# Mutations in a minibinder against a YdcF family protein

The starting design is a 63-residue minibinder that lays one of its strands alongside a strand of its target, a YdcF family protein.

Target sequence: MKVAVILGYRLNDDGTMAKRLVERLNLTLELIKELNPDRVILSGGVANPLAKVSEAQRMEEYLVAKGVNPASLIKEEQSLTTAQNARFSVPIAKALKADTIVVCSSIEHFTEYPYNIINYFRQEIGPDQITLMTYTKTTSTTRND

Starting design: MYTKIIKARRIKTGEIVFFKGDKDDIFEIFDEKGNKLENLEYKMSKKFLILLIRKLGFEVLSN

Backbone model:
Amino acid sequence: MKVAVILGYRLNDDGTMAKRLVERLNLTLELIKELNPDRVILSGGVANPLAKVSEAQRMEEYLVAKGVNPASLIKEEQSLTTAQNARFSVPIAKALKADTIVVCSSIEHFTEYPYNIINYFRQEIGPDQITLMTYTKTTSTTRND
Amino acid sequence: MYTKIIKARRIKTGEIVFFKGDKDDIFEIFDEKGNKLENLEYKMSKKFLILLIRKLGFEVLSN
Repeated sequence: MKVAVILGYRLNDDGTMAKRLVERLNLTLELIKELNPDRVILSGGVANPLAKVSEAQRMEEYLVAKGVNPASLIKEEQSLTTAQNARFSVPIAKALKADTIVVCSSIEHFTEYPYNIINYFRQEIGPDQITLMTYTKTTSTTRND
Repeated sequence: MYTKIIKARRIKTGEIVFFKGDKDDIFEIFDEKGNKLENLEYKMSKKFLILLIRKLGFEVLSN
């Protein structure tokens, strides 16, 4: 059981997705093709109260419009922070009997100080024998074909 | 089969580790004795992995 967790990003005040979030969702489409996860958790709540909609809701709408099967998508809508993305998504993945969690975001998000996404997910996994894979910008070739 | 190798040192401890990647850019961590160190994999380019591990407290020795 391979479960992907896609990290959200704060929505614009009008509820539209920032460019950075759209880029993460395009990366998510590549992840789905390459890794074929059994489930995809879309993680992000209403961090911007002016948006009046969760990040996960906008992410789901985008991916479904791109042809992703809605049955594979799970919204996690309680998270307001990156640490909470792990806190609330890892229990869902454990309930699904995941042996692998693939956490997906941009390279900048994985390297942004003071946050450590890998550490947040490892803390929530704890002693469980679950492989944590980080997934970000794809190949060494850097070309977009 | 690993086709890509990054030799690194943990800055805090001086421990030497190897990040070894296959043709699909899936990297794993090994100690000097060849033991896999963690249930942790990185699916990213070698260039991005170097950026990431420097933020995680590694010094890259060769790549």

All structures, and all gains, losses and neutral effects, are computational estimates rather than measurements. Residues belong to the binder unless assigned to the target, and the template is the best design so far.

Asn39, Glu41 and Lys43 form backbone hydrogen bonds with target Leu132, Thr134 and Thr136. Leu40 rests against target Ile118 and Leu132, while Glu38 and Lys43 form salt bridges with target Arg122 and Glu34, respectively. From the binder's helix, Phe48, Leu52 and Lys55 cover a patch formed by target Ile107, Phe110, Thr111 and Ile118.

1. Variant E38D/L40W shows a predicted loss in affinity. It has no reliable placement on the target, so its contacts are unknown. Tryptophan may be too bulky for the Leu40 site, or the shorter aspartate may alter the pairing with target Arg122.

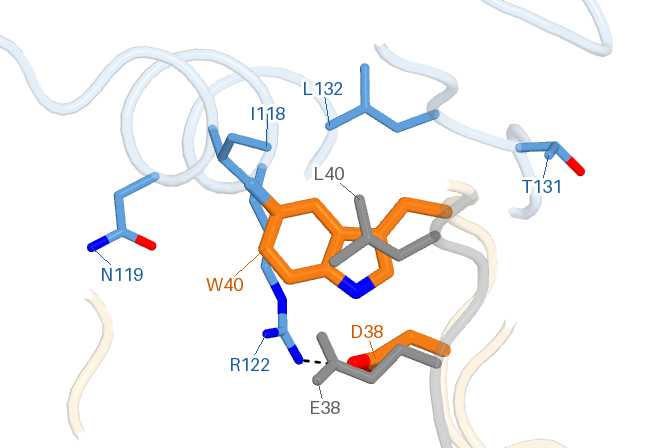
E38D and L40W near target Ile118, Arg122 and Leu132, with old side chains gray, new ones orange and target residues blue. Dashes in these pictures mark polar contacts in a single prediction; a bond that most other predictions lack is treated as absent in the text.

2. The D25N mutant is expected to bind about as well as the template. Neither side chain at this third-strand position keeps contact with the target, which may explain why removing the charge matters little.

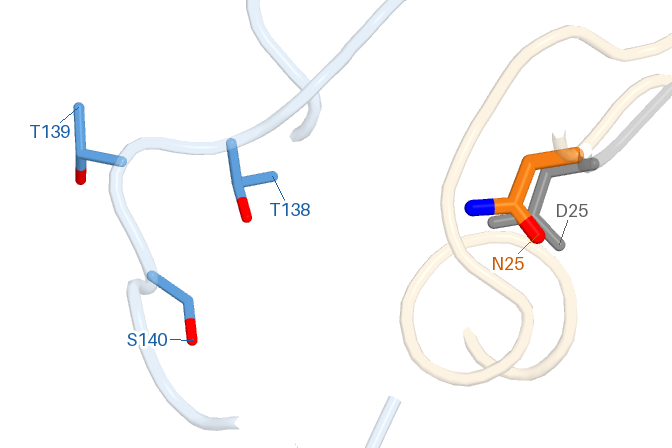
D25N with target Thr138, Thr139 and Ser140.

3. There is reason to expect that F48D makes binding much stronger. Aspartate retains the helix's contact with target Ile107, meets target Thr138 and hydrogen-bonds to its backbone. A small acceptor probably suits this target loop better than a nonpolar ring. Elsewhere, Tyr42, Lys43 and Leu51 gain contact with target Thr134, Leu35 and Ile107, respectively. Lys43 gives up its salt bridge and its backbone bond to target Thr136, and Leu52 leaves target Thr111. This variant becomes the template.

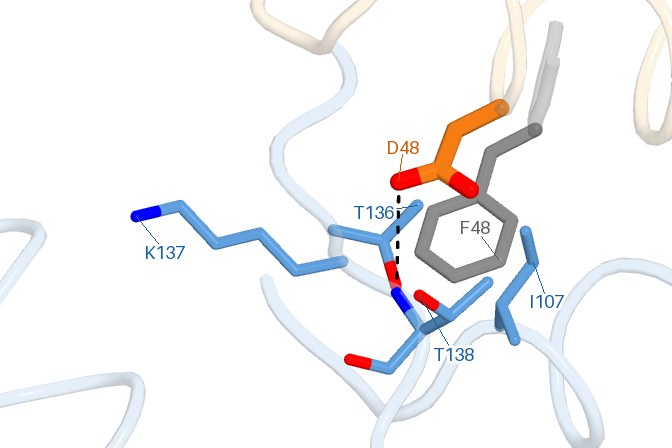
F48D with target Ile107, Thr136 and Thr138.

4. E41R appears to impair predicted binding severely. Like glutamate, arginine lies against target Thr131 and Met133 and preserves the strand pairing. However, Leu40 shifts from target Arg122 to target Ile118 and Tyr42 leaves target Thr134, although Lys43 regains its salt bridge. The cost may lie in these neighboring changes.

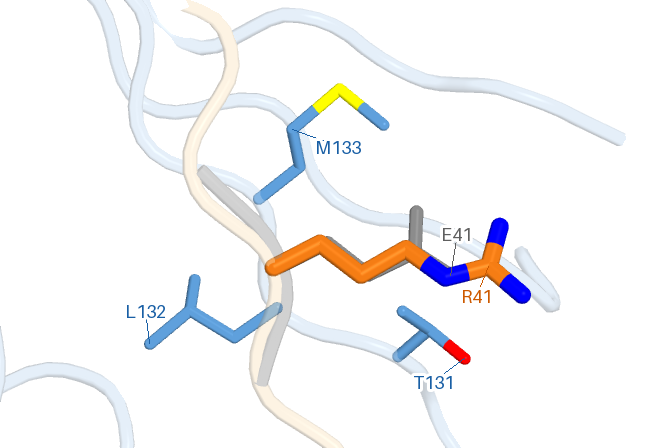
E41R with target Thr131, Leu132 and Met133.

5. For N39W/Y42Q, the computed result is a large loss in binding relative to the template. Asn39 had hydrogen-bonded to target Gln129 and Tyr42 had rested on target Thr134, but the variant cannot be positioned with confidence. Losing either the small polar loop residue or the strand's aromatic ring could be responsible.

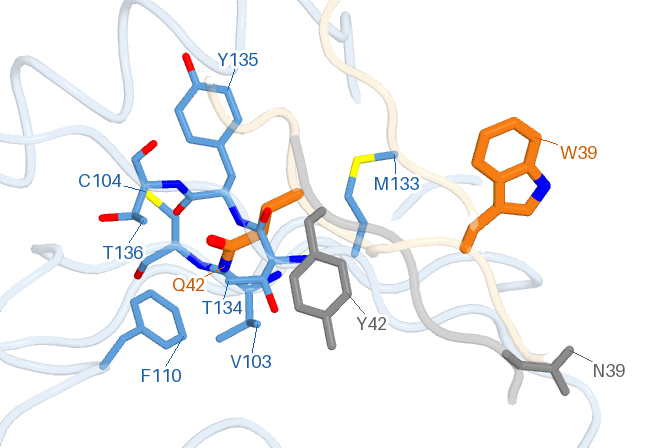
N39W and Y42Q laid onto the template's pose, with target Phe110, Met133 and Thr134.

6. Variant E38D/E41Q shows a predicted gain in affinity and becomes the template. Asp38 keeps the salt bridge to target Arg122, Gln41 keeps the strand contacts, and Tyr42 loses its packing against target Thr134. These contacts do not explain the gain, and neither mutation can be credited alone. Since aspartate is accepted here, tryptophan is the likelier problem in variant 1.

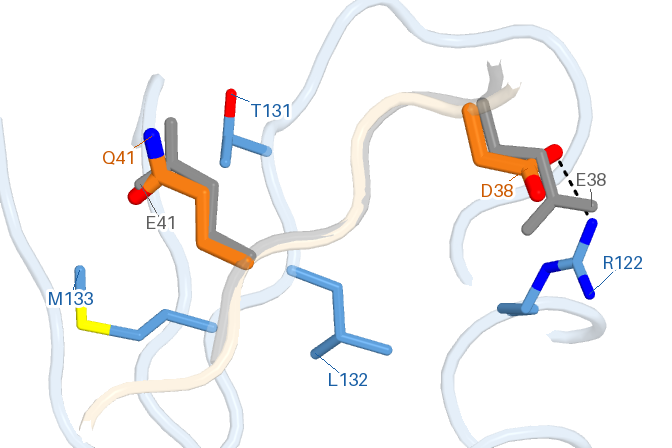
E38D and E41Q with target Arg122, Thr131 and Met133.

7. The Y42F/L56Q mutant is predicted to bind more avidly than the template. Phe42, like tyrosine, only grazes target Ile118 and Thr134. In the helix, Gln56 settles against target Ile118, whereas leucine merely brushed it and target Phe110. The closer fit, the removal of the tyrosine hydroxyl, or both may help. Both mutations are carried forward.

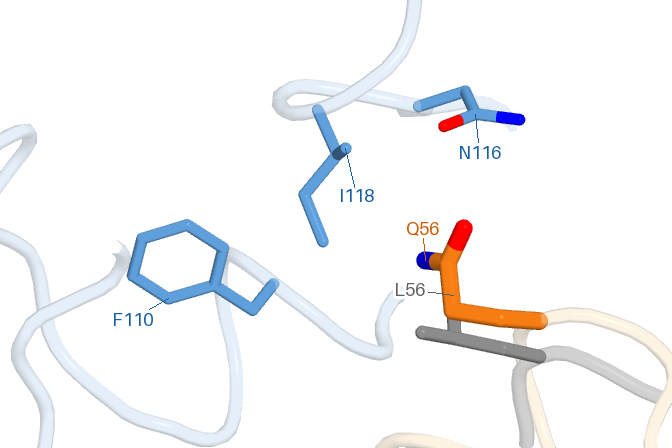
L56Q with target Phe110, Asn116 and Ile118.

8. There is reason to expect that D48N/L52K makes binding much weaker. No dependable bound arrangement emerges. Neutralizing Asp48 may weaken its hydrogen bonds to target Thr138, while lysine brings a charge to where Leu52 met the hydrophobic target residues Phe110 and Ile118. Either could account for the loss.

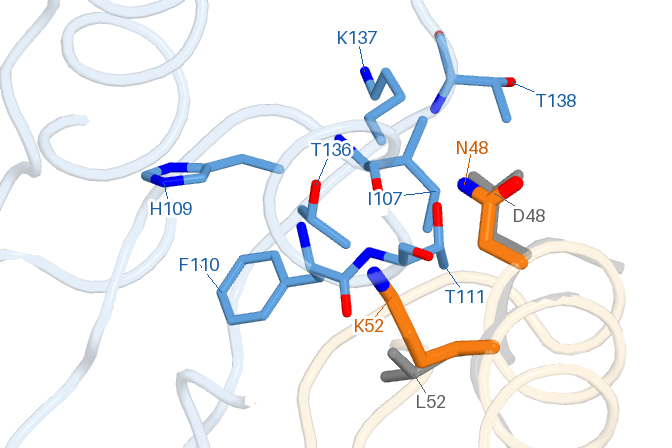
D48N and L52K laid onto the template's pose, with target Ile107, Phe110 and Thr138.

9. Q41R/L52I appears to have little effect on predicted binding, and the template stays. Arg41 keeps the strand contacts, Ile52 holds target Phe110 while exchanging target Ile118 for Ile107, and Phe42 closes onto target Thr134. Given variant 4, either the cost of arginine depends on its surroundings or isoleucine offsets it.

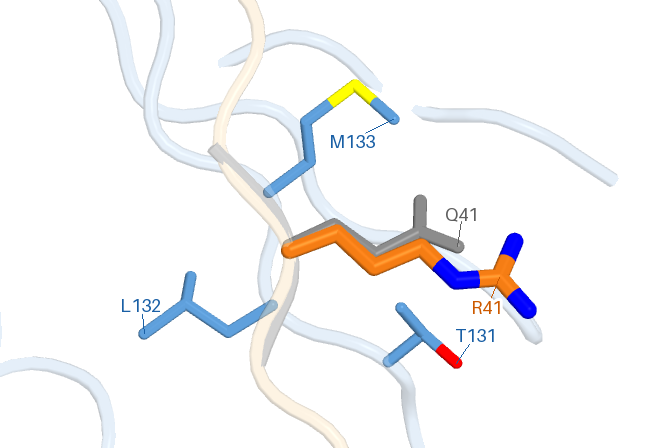
Q41R with target Thr131, Leu132 and Met133.

10. For F42L/Q56I, modelled binding falls far below that of the template. Leu42 sits more closely against target Thr134, but Ile56 gives up target Ile118 and only skims target Phe110. Asn39 switches its hydrogen bond from target Gln129 to Thr131, Leu40 moves from target Arg122 to Ile118, and Met44 leaves target Thr134. The local gain in contact may come at the expense of the surrounding segment.

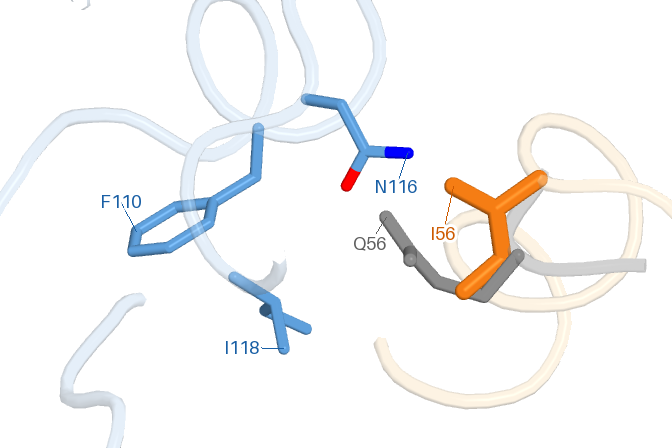
Q56I with target Phe110, Asn116 and Ile118.

11. Variant K43Y shows a large predicted loss in affinity. Lysine lay along target Met133 and Tyr135, with a backbone bond to target Thr134. The binder now sits differently, with tyrosine against target Ile118 and Thr134 and hydrogen-bonded to the latter. The original site probably accommodates a slender, flexible chain better than a rigid ring.

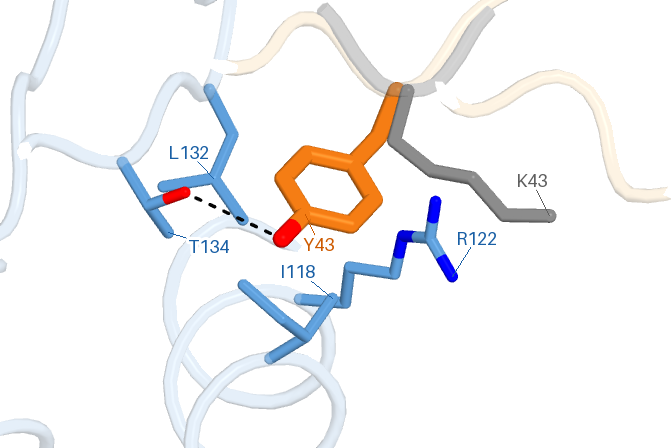
K43Y with the old binder laid onto the new pose, showing target Ile118, Arg122, Leu132 and Thr134.

12. The K23A/D24N mutant is expected to bind much as the template does. Both loop positions lack lasting target contact, with or without their charges.

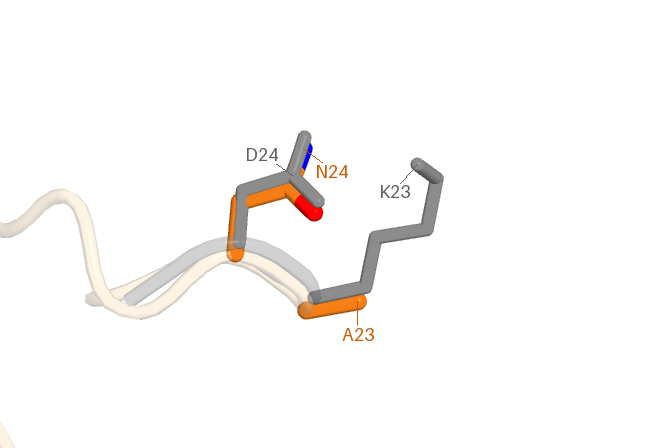
K23A and D24N, with no target residue near enough to draw.

13. There is reason to expect that D24N/I29M makes binding neither stronger nor weaker. Neither the loop position nor the third-strand position engages the target steadily, before or after mutation.

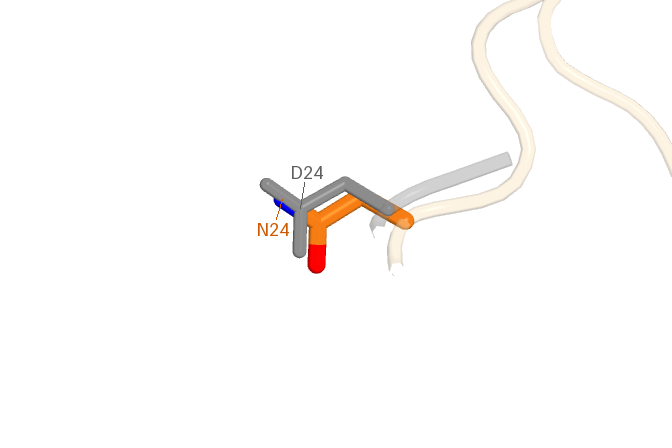
D24N, with no target residue near enough to draw.

14. K47E appears to leave predicted binding essentially unchanged. Although next to Asp48 in the helix, neither side chain holds a target contact, so the charge reversal probably goes unfelt.

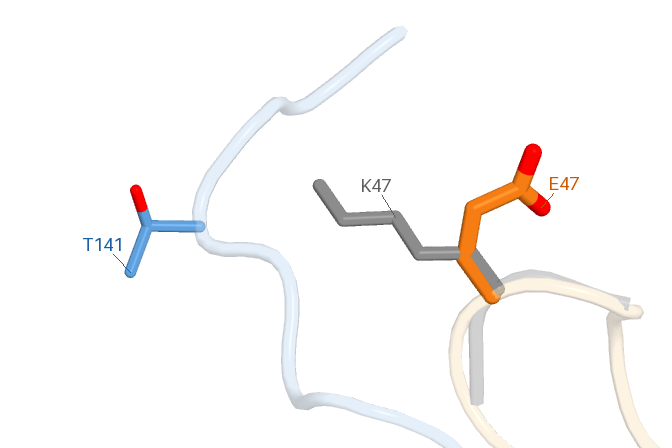
K47E with target Thr141.

15. For Q41M/F42I, the computed result is a large loss in binding relative to the template. Met41 reproduces the glutamine's contacts, and Ile42 retains only a light touch on target Thr134. As in variant 10, Asn39 turns from target Gln129 to Thr131, Leu40 loses target Arg122 and Met44 loses target Thr134. Removal of the Phe42 ring is a plausible common cause.

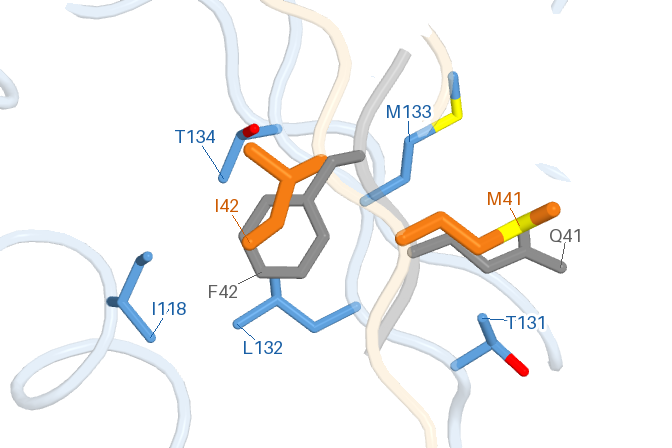
Q41M and F42I with target Ile118, Thr131, Met133 and Thr134.

16. Variant N39K/F42L shows a large predicted loss in affinity. Lys39 keeps the backbone pairing and touches target Gln129, but lacks asparagine's hydrogen bond to it. Leu42 meets target Thr134 and Leu52 gains target Thr111, while Leu40 and Met44 again lose target Arg122 and Thr134. The repetition suggests that Phe42 supports its neighbors, although it is never replaced alone.

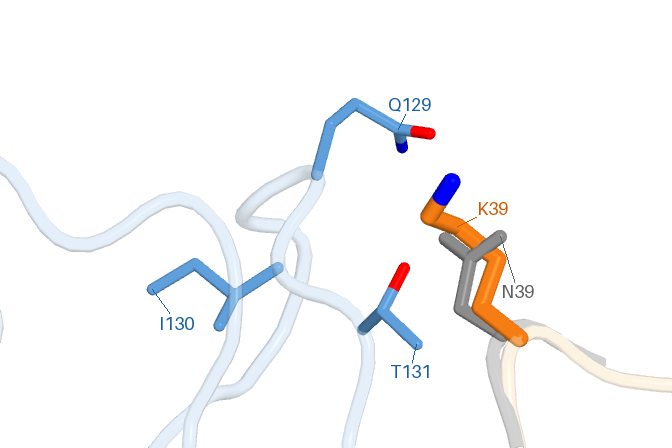
N39K with target Gln129, Ile130 and Thr131.

17. The S62E mutant is predicted to bind about as well as the template. Neither serine nor glutamate makes a persistent target contact from this C-terminal strand.

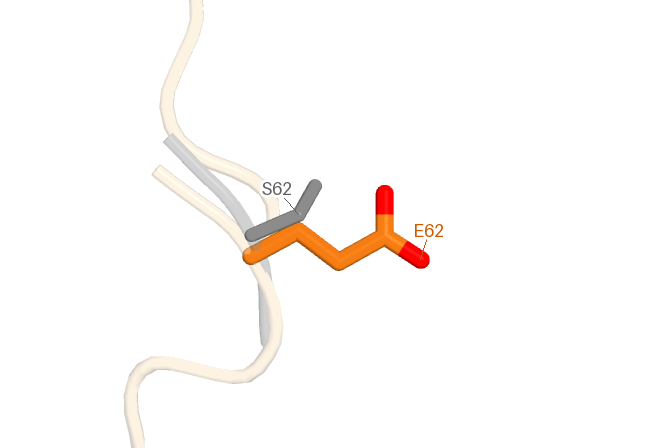
S62E, with no target residue near enough to draw.

The best design is variant 7, which carries E38D, E41Q, Y42F, F48D and L56Q. It is predicted to bind far better than the starting design, and its interface is modelled with confidence.

Final design: MYTKIIKARRIKTGEIVFFKGDKDDIFEIFDEKGNKLDNLQFKMSKKDLILLIRKQGFEVLSN

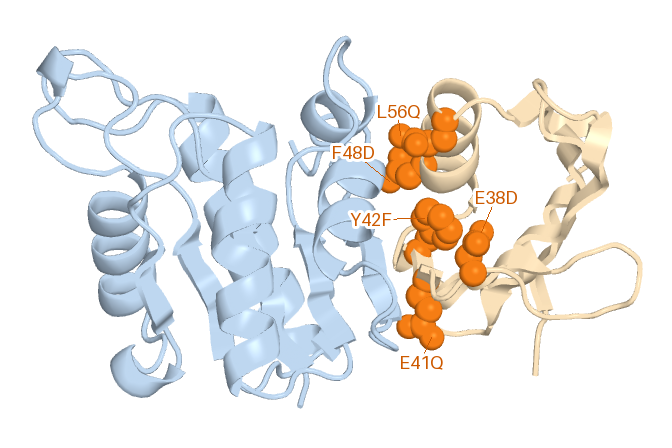
The final complex, with the target pale blue, the binder pale orange and side chains that differ from the start as orange spheres.

Against this target, the predictions favor backbone pairing of binder positions 39, 41 and 43 with target Leu132 and Thr134, flanked by polar anchors. The clearest preference is for a small acidic residue, Asp48, that hydrogen-bonds to target Thr138. At the other end, they favor an acid at 38 for target Arg122 and asparagine at 39 for target Gln129. Between the anchors, the favored set is Leu40 against target Arg122 and Leu132, Gln41 and a flexible Lys43 along target Met133, and probably an aromatic ring at 42. In the helix, it is an aliphatic residue at 52 against target Phe110 and Gln56 against target Ile118.

The predictions disfavor tyrosine at 43 and, in at least one setting, arginine at 41. Paired mutations also caution against tryptophan at 39 or 40, lysine at 39 or 52, asparagine at 48 and nonaromatic residues at 42. The changes tried at positions without steady target contact offer no predicted benefit.